The starting design is an antibody Fv, a heavy and a light variable domain, modelled against an anti-sigma factor antagonist from the Bacteroidota/Chlorobiota group. All structures and binding effects here come from computation, and none has been measured.

Target sequence: MQIQTSEHDGVAVLSLAGDAMGGPDGSVLHEELRTLRASGQKDIVVDLEGVERMNSSGLGMLIGALTIVRNAGGDLRLANVHERVTQLLTVTKLLGVFSIHDSVADAAAAFSA

Starting design: VH: EVQLVESGGGLIQPGGSLRLSCVVSGFPDEFNFESWIRQAPGKGLEWVSVIFVDTFTYYADSVKGRFTISRDSSQNTLYLQMNSLRAEDTAVYYCARHFFFPDAWGQGTLVTVSS VL: DIQMTQSPSPLSASVGDRVTITCQASQDIVYFANWYQQKPGKAPKLLIHDASKQGAGVPSRFSGSGSGTDFTFTISSLQPEDIATYYCQQIYEFDRTFGGGTKVEIK

Co-folded model of the target and the binder:
């Protein structure tokens, strides 16, 4: 899994690509979030456009990311969630835990509401 | 090195209660994704319960409503509160970390439910 | 929940044999399956994760393959220390169900 950091209207964006299954990928993601927290970034969008396949360990990784950000007083929103990932969120009863948006722009704008 | 040590097993009568403990060491991680797995004598492995970040919990249908998984993050200890125990709950209970590398298991604690 | 049907159970083989164990999931789990080895009186040990990736320190004779619903675990040349029970496990959902196990014995 690859992670690229960018910005959209002052909101940090973490773009993930490849299959999300936790393990070492989770550690890399969580370290990136700690770096953003140290620089004062509180509003995070995780862009899942590049993630078509995920398992429960991948969901655990995202829950951990949400926890890191919320413990710092911020929030984390998901963008571009593929149907297979939405199905996994549904069957695991985690769909309502995340704020999910159709685009990075929509997710970023939601922090201004 | 992650190490997990279970305790709290023993002999109990049907309808009784036990609390299992699992002390996790060697892993300074604020993300706790730990499970209980059991194995009845001479039988296969059965997943029992999982907890994430002290909050999110899932249970096997066979134990739902009777067992409660919890965690004390200040002591890095995972718990399984087992109520209304039945003979079919007799097993070795393992705690494990399965969701993040490294995958690790404890050595197990025996629970025997018998009259 | 996702059911994992494992075969054969049990299995008898000679030292040096190629051993193959299969596991079928009740629904598509992509490649999110693990394989474990358990020796008597011991906790299970992870051998293969995510269908085909070897765990740390696992000998090269252990391999896995498959995706969707059909998964295969192979020991290319059975050694005496490989006598154990082997389990598949789905890691797709949080209720990480196991196969029924395959006890490998020397014939």
């Amino acid at each position: 899994m690859q992670i690229q950091t960018s910005e959209h209207d002052g909101v940090a964006v973490l773009s993930l690509a490849g299959d999300a299954m936790g393990g070492p990928d989770g550690s890399v993601l969580h370290e990136e979030l700690r770096t953003l927290r140290a620089s004062g970034q509180k509003d995070i969008v995780v862009d899942l456009e590049g993630v078509e396949r995920m398992n429960s360990s991948g969901l655990g990784m995202l829950i951990g990311a949400l926890t890191i950000v919320r413990n710092a007083g911020g929030d984390l929103r998901l963008a571009n969630v593929h149907e297979r990932v939405t199905q996994l969120l549904t069957v695991t009863k985690l769909l309502g835990v995340f704020s999910i948006h159709d685009s990075v722009a929509d997710a970023a704008a939601a922090f201004s509401a | 090195e992650v190490q997990l040590v279970e305790s709290g097993g023993g002999l109990i009568q049907p309808g009784g209660s036990l609390r299992l403990s699992c002390v996790v060491s060697g892993f300074p991680d604020e993300f706790n994704f730990e499970s209980w797995i059991r194995q009845a004598p001479g039988k296969g492995l059965e997943w029992v319960s999982v907890i994430f970040v002290d909050t999110f919990t899932y249970y096997a249908d066979s134990v739902k409503g009777r067992f409660t998984i919890s965690r004390d993050s200040s002591q890095n200890t995972l718990y399984l509160q087992m109520n209304s125990l039945r003979a079919e709950d007799t097993a070795v209970y393992y705690c494990a970390r399965h969701f993040f590398f490294p995958d690790a298991w404890g050595q197990g604690t025996l629970v025997t439910v018998s009259s | 929940d996702i059911q994992m049907t494992q075969s054969p159970s049990p299995l008898s083989a000679s030292v040096g044999d190629r051993v193959t164990i299969t596991c079928q999931a009740s629904q598509d789990i992509v490649y999110f399956a693990n394989w474990y080895q358990q020796k008597p009186g011991k906790a299970p040990k992870l051998l293969i994760h995510d269908a085909s990736k070897q765990g740390a320190g696992v000998p090269s004779r252990f391999s896995g393959s498959g995706s969707g619903t059909d998964f295969t675990f192979t020991i290319s040349s059975l050694q005496p220390e490989d006598i154990a029970t082997y389990y598949c496990q789905q890691i797709y959902e949080f209720d990480r169900t196991f196969g029924g196990g395959t006890k490998v014995e020397i014939k």

Binder residues carry the prefix H: or L:, and target residues carry none. Numbering runs sequentially along each chain and follows no antibody scheme.

CDR-L3 sits at the start of a target helix, where its backbone hydrogen-bonds to Asn55 and Ser56 and L:Arg96 bonds to Ser56 and Ser57. L:Phe94 and the heavy-chain residues H:Phe31, H:Val53 and H:Phe56 cover a largely hydrophobic helical surface that includes Leu59, Ile63, Ile68 and Leu94. CDR-L1 lies over the loop residues Asp19, Met21, Arg53 and Met54. At the edges, H:Glu30 forms a salt bridge with Arg34, and L:Asp28 with Arg84. Each design below is built on the best one so far, the incumbent, and compared with it.

The first design is H:F100S + L:R96I. H:Phe100, in CDR-H3, rests against Gly23, while L:Arg96, in CDR-L3, hydrogen-bonds to Ser56 and Ser57. For binding to the target, the pair is predicted to be harmful, and the starting design stays. H:Ser100 only grazes Ser57, L:Ile96 makes no lasting contact, and several CDR-L3 backbone bonds to Asn55 and Ser56 disappear. An isoleucine side chain cannot donate hydrogen bonds, so losing the arginine plausibly loosens this polar network, though the two substitutions are not separated.

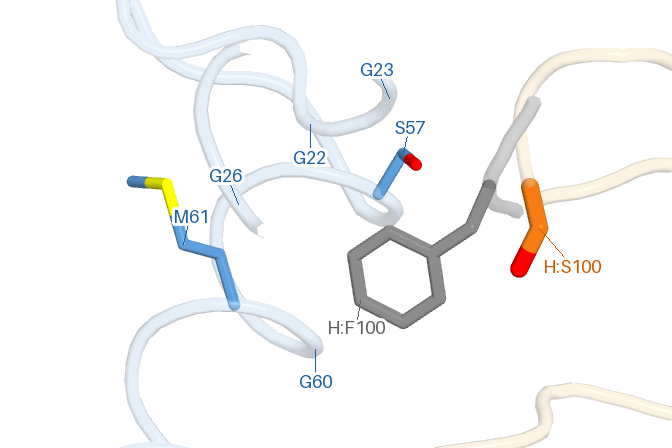
H:F100S near Gly23 and Ser57, with the old side chain in gray, the new one in orange and target residues in blue. Each close-up shows one of several predicted models, with close polar atoms joined by dashes; the discussion ignores those that don't recur across predictions.

Next comes H:F31E + H:F56H. In CDR-H1, H:Phe31 lies against His30, Gly64 and Ile68, and in CDR-H2, H:Phe56 covers Ile63, Leu94 and Val97. With these substitutions in place, predicted binding falls sharply. The complex can no longer be modelled reliably, so there are no new contacts to read. A likely explanation is that a charged and a polar side chain are poor replacements for rings that shield a greasy surface.

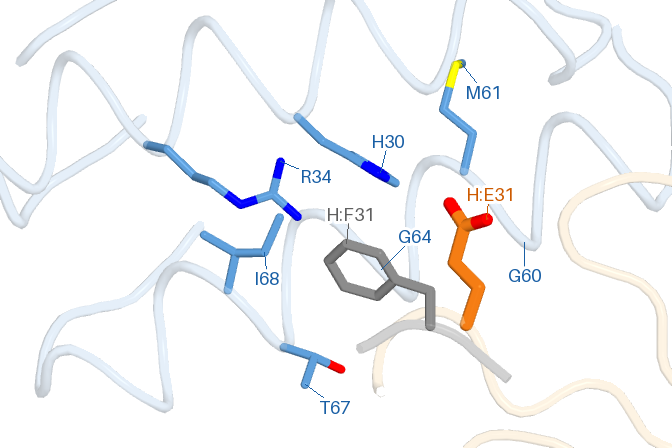
H:F31E with His30, Gly64 and Ile68.

H:F100L + L:F94H changes the ring beside Gly23 together with the CDR-L3 ring that contacts Ser56, Leu59, Thr92 and Leu94. If this pair is introduced, binding is likely to be far poorer. Again the binder's placement is too uncertain to interpret. Leucine keeps H:100 hydrophobic, whereas histidine brings polar nitrogens to a site lined by leucines, which makes L:F94H the more natural suspect without proving it responsible.

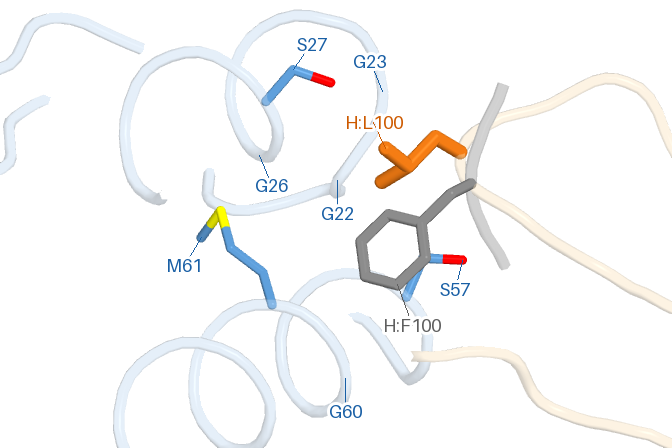
H:F100L with Gly22, Gly23 and Ser57.

H:D29Y + H:D103V replaces aspartates in CDR-H1 and CDR-H3, neither of which holds a steady contact with the target. Predicted affinity is improved, and this design becomes the incumbent. H:Tyr29 brushes His30, and H:Val103 stays clear of the target. Elsewhere H:Phe52 settles against Gly60, and L:Ile91 gives up its backbone bond to Ser56. These small shifts do not clearly explain the gain. Removing negative charge or reshaping the loops may contribute.

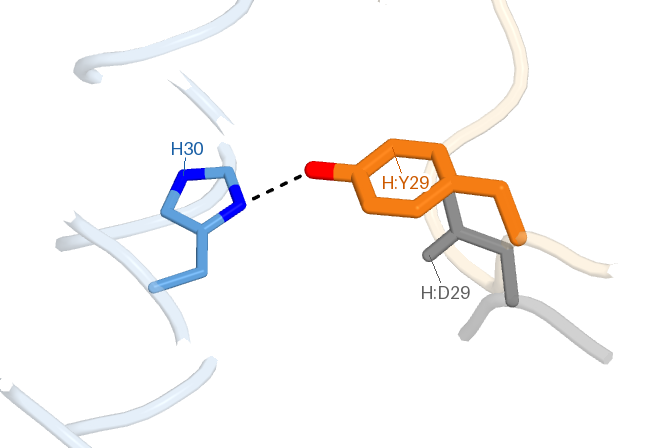
H:D29Y beside His30.

L:E93I alters a CDR-L3 residue that holds Ser56 through its backbone. With the binder modified in this way, its computed affinity rises, and the substitution is carried forward. L:Ile93 keeps the backbone bond and adds contact with Thr92, while H:Phe100 loses touch with Gly22. Because the bond belongs to the main chain, the side chain is free to change, and a branched hydrocarbon probably suits the neighborhood of Leu88, Val91 and Thr92 better than a carboxylate does.

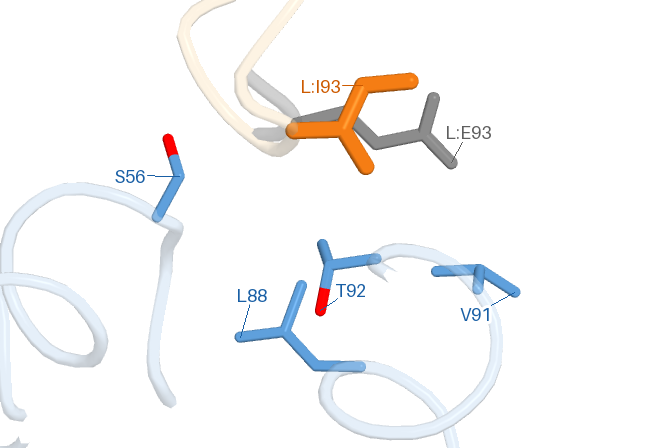
L:E93I with Ser56, Leu88, Val91 and Thr92.

In H:E30I + H:F33P, both substitutions fall in CDR-H1. H:Glu30 hydrogen-bonds to His30 and pairs with Arg34, and H:Phe33 now leans on Ser57. This variant's predicted binding is much weaker than the incumbent's. Neither new residue keeps a steady hold on the target. H:Phe52 also leaves Ile63, and L:Ile91 and L:Tyr92 lose their contacts with Asn55. Proline restricts the backbone and lacks an amide hydrogen, so a distorted loop could account for such widespread losses, although the missing glutamate may also matter.

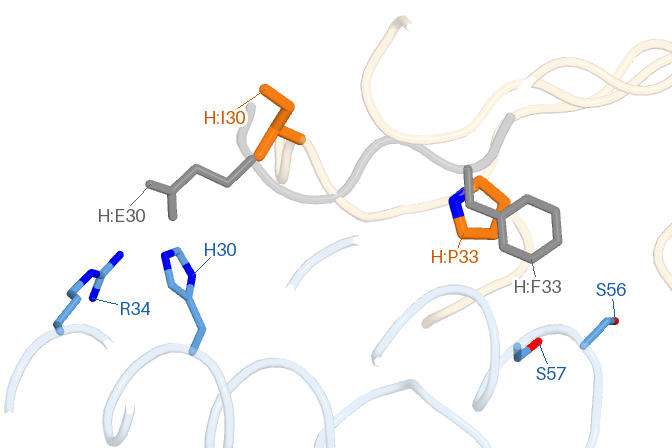
H:F33P and H:E30I with His30, Arg34, Ser56 and Ser57.

H:F56I + L:R96T returns to the ring over Ile63, Leu94 and Val97 and to the arginine that bonds to Ser56 and Ser57. The combination is predicted to harm binding and is set aside. H:Ile56 reaches only Ile63, and L:Thr96 has no stable partner. L:Ile93 loses its bond to Ser56 and L:Phe94 leaves Leu59, which new contacts from H:Tyr29 to Gly23 and Pro24 and from H:Phe99 to Ser57 do not offset. Each replacement keeps something of the original chemistry, hydrophobic or polar, but seems too short for the job.

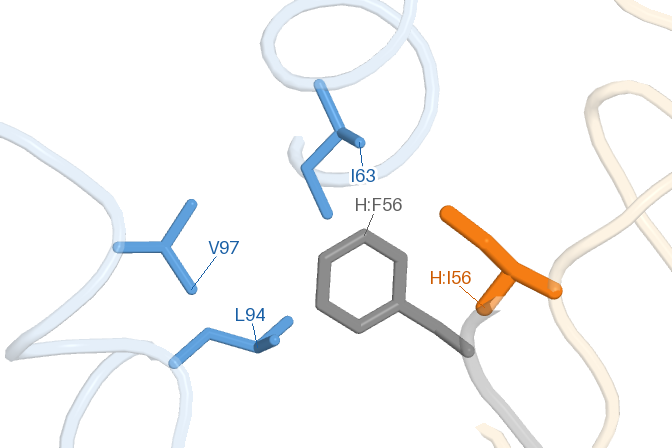
H:F56I with Ile63, Leu94 and Val97.

The next design, H:F52T + L:Y92F, changes two aromatics. H:Phe52, in CDR-H2, lies on Ile63 and Leu94. L:Tyr92, in CDR-L3, contacts Asn55 and Leu88 and bonds to Ser56 through its backbone. With both substitutions in place, modelled binding drops steeply. L:Phe92 preserves the tyrosine's contacts, whereas H:Thr52 no longer engages the target. That points to lost hydrophobic cover at H:52, though a role for the tyrosine hydroxyl cannot be excluded.

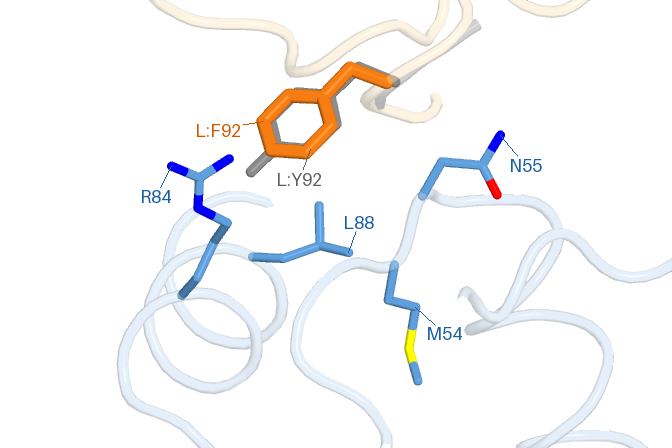
L:Y92F with Met54, Asn55, Arg84 and Leu88.

H:E30L + L:F32V replaces the glutamate that engages His30 and Arg34, and the CDR-L1 ring that rests on Met21, Met54 and Asn55. If these changes are made, binding is expected to be far poorer. H:Leu30 finds Gly26, Ser27 and His30, and H:Phe31 gains Gly26 and Met61, but the salt bridge is gone. L:Val32 keeps Met21 and Asn55 and falls short of Met54. Its neighbors slip too: L:Val30 from Arg53, L:Tyr31 from Asp19 and L:Ile91 from Asn55. The large ring may brace this whole side of the interface.

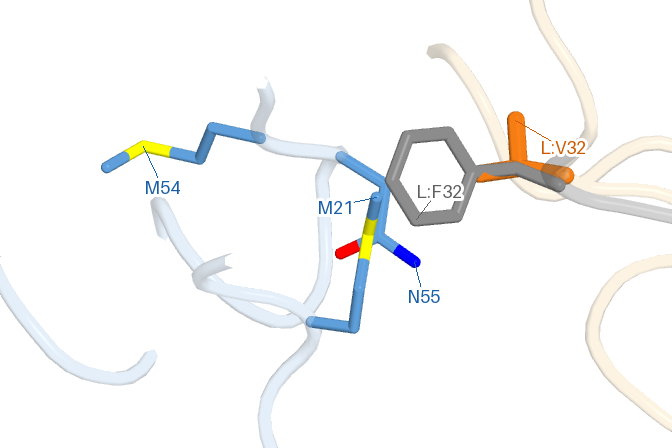
L:F32V with Met21, Met54 and Asn55.

L:Y92H changes only the tyrosine that lies against Asn55 and Leu88 and bonds to Ser56. Predicted affinity is severely compromised. L:His92 retains a main-chain bond to Ser56 but loses the contacts with Asn55 and Leu88. L:Ile91 also loses its bond to Asn55, while H:Val53 gains Thr67. Since phenylalanine kept the tyrosine's contacts, the smaller, more polar imidazole probably fails to fill this site and support the neighboring backbone.

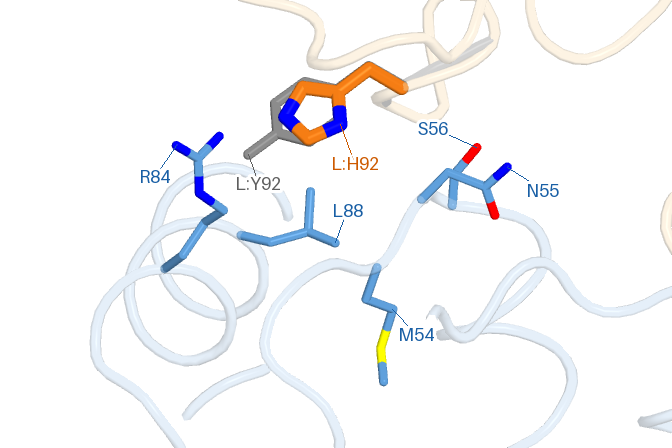
L:Y92H with Asn55, Ser56 and Leu88.

H:F100T + H:F101L alters adjacent CDR-H3 rings. The first touches Gly23 and Gly26, and the second has no steady target contact. The modified binder's computed affinity holds about steady, so the incumbent is retained. Neither new residue engages the target, and H:Phe56 loses Val97. The contact between H:Phe100 and the glycines appears to contribute little, which also shifts suspicion for the earlier losses toward L:R96I and L:F94H.

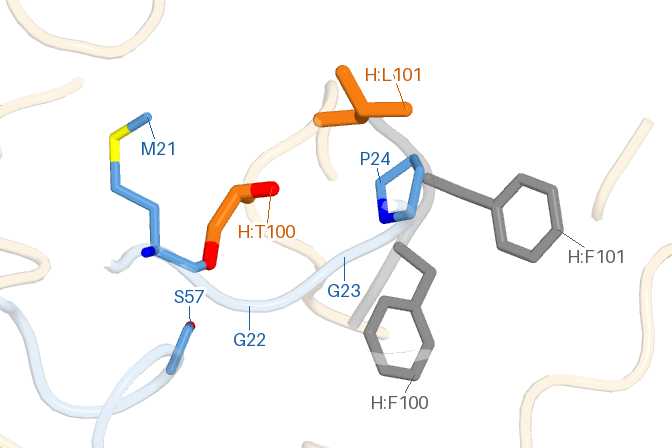
H:F100T and H:F101L near Gly23, Pro24 and Ser57, with the old binder superposed on the new pose.

H:F100G removes the side chain facing Gly23 and Gly26 altogether. This variant's predicted binding is on par with the incumbent's, and it is not adopted. H:Gly100 forms a backbone hydrogen bond to Ser57, and H:Phe31 gains Gly26, Leu29 and Met61, while the salt bridge from H:Glu30 to Arg34 is lost. Glycine probably lets the main chain approach the target, with gains and losses roughly cancelling.

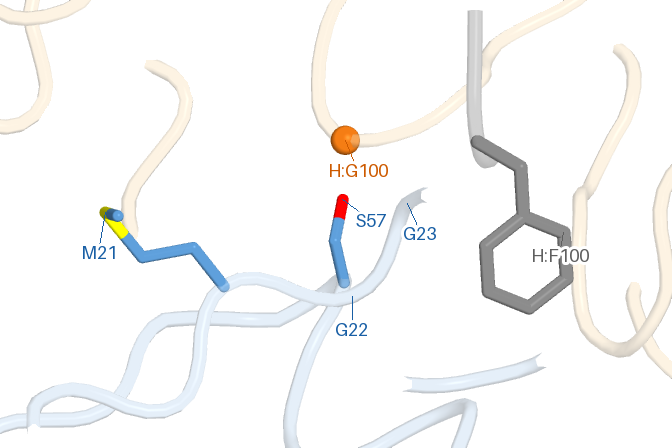
H:F100G near Gly23 and Ser57, with the old binder superposed on the new pose.

L:V30D places a negative charge in CDR-L1, where the valine rests against Arg53. For binding to the target, it is predicted to be inconsequential, and the incumbent stands. L:Asp30 forms salt bridges with Arg53 and Arg84, and CDR-H1 gains contacts with Gly26 and Ser27. However, H:Tyr58 loses its bond to the Thr92 backbone, H:Phe56 leaves Val97 and L:Tyr92 leaves Asn55. Surface salt bridges often barely repay the cost of stripping water from their charges, which may also apply here.

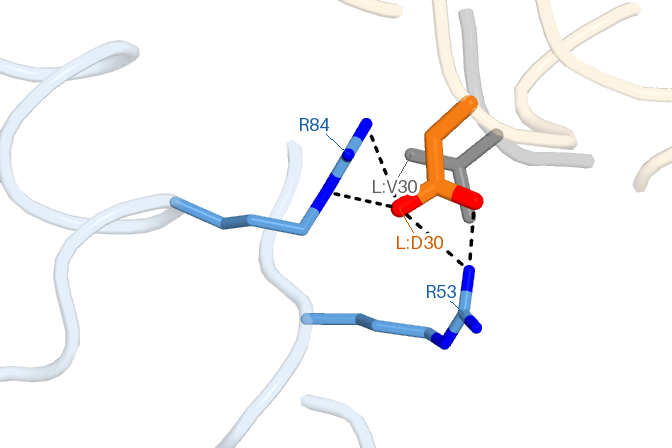
L:V30D with Arg53 and Arg84.

H:F100G + L:D50Y again removes the ring beside Gly23 and Gly26, and also replaces a CDR-L2 aspartate that only skims Met21. With the pair in place, predicted binding rises, and both substitutions enter the incumbent. L:Tyr50 lies against Met21, and H:Gly100 again bonds to Ser57. H:Tyr29 gains Ser27, H:Val53 gains Thr67 and H:Phe99 gains Gly23, while H:Phe56 loses Val97. Because glycine alone made little difference, the tyrosine likely supplies the gain, by itself or in cooperation with the glycine. Aromatic rings are good partners for methionine's polarizable side chain.

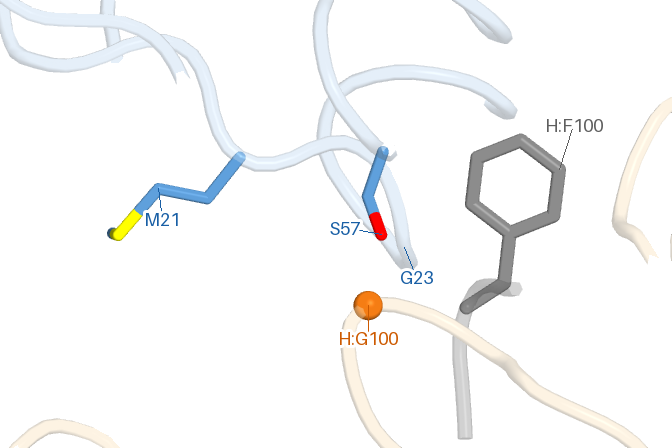
H:F100G with Met21, Gly23 and Ser57, the old binder superposed on the new pose.

L:I91R changes the CDR-L3 residue whose backbone bonds to Asn55. If it is made, binding is likely to be poorer, and the incumbent stays. L:Arg91 only brushes Asn55 and Ser56, without the backbone bond. L:Tyr31 loses Arg53 and L:Ile93 loses Thr92, although H:Tyr29 gains a bond to His30, L:Tyr50 gains one to Asn55 and H:Phe33 meets Gly60. The isoleucine probably helps position the loop, so a side chain can matter even when the contact is made by its backbone.

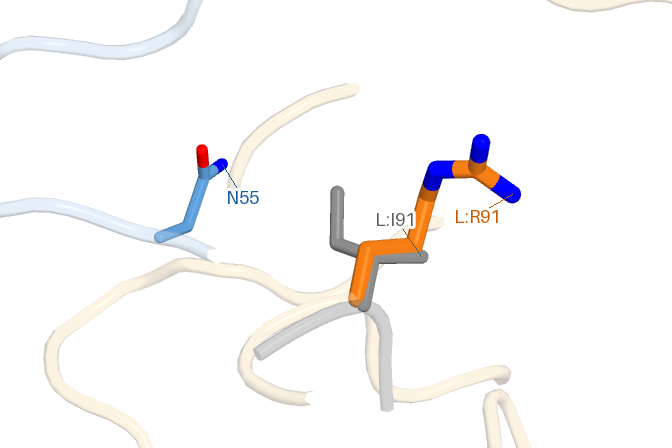
L:I91R beside Asn55.

The best design overall carries H:D29Y + H:F100G + H:D103V + L:D50Y + L:E93I. It is predicted to bind far better than the starting design, and its interface is modelled with confidence.

Final design: VH: EVQLVESGGGLIQPGGSLRLSCVVSGFPYEFNFESWIRQAPGKGLEWVSVIFVDTFTYYADSVKGRFTISRDSSQNTLYLQMNSLRAEDTAVYYCARHFGFPVAWGQGTLVTVSS VL: DIQMTQSPSPLSASVGDRVTITCQASQDIVYFANWYQQKPGKAPKLLIHYASKQGAGVPSRFSGSGSGTDFTFTISSLQPEDIATYYCQQIYIFDRTFGGGTKVEIK

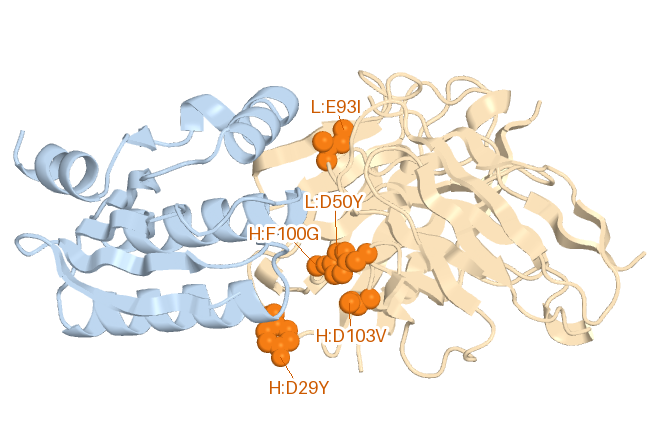
The whole final complex, with the target in pale blue, the binder in pale orange and the side chains that differ from the start as orange spheres.

The predictions favor a binder that anchors on Asn55, Ser56 and Ser57 with hydrogen bonds and surrounds that anchor with hydrophobic side chains. In CDR-L3, this means isoleucine at L:91, tyrosine at L:92 against Leu88, isoleucine at L:93 against Thr92, and the long hydrogen-bond donor L:Arg96. The helical surface around Leu59, Ile63, Ile68 and Leu94 appears to want large nonpolar rings at L:94, H:31, H:52 and H:56, while the Met21 region favors aromatics at L:32 and L:50. Most of these preferences rest on paired substitutions, with the most direct evidence at L:91, L:92 and L:93.

There is more freedom at H:100, where the ring is dispensable and glycine allows a backbone bond to Ser57. Peripheral charge pairs appear to offer little, since adding salt bridges at L:30 brings no predicted gain, and every adopted design removes an acidic residue that has no steady salt bridge to the target. The predictions argue against shrinking the central rings or making them polar, shortening L:Arg96, placing arginine at L:91 and, more tentatively, putting proline at H:33.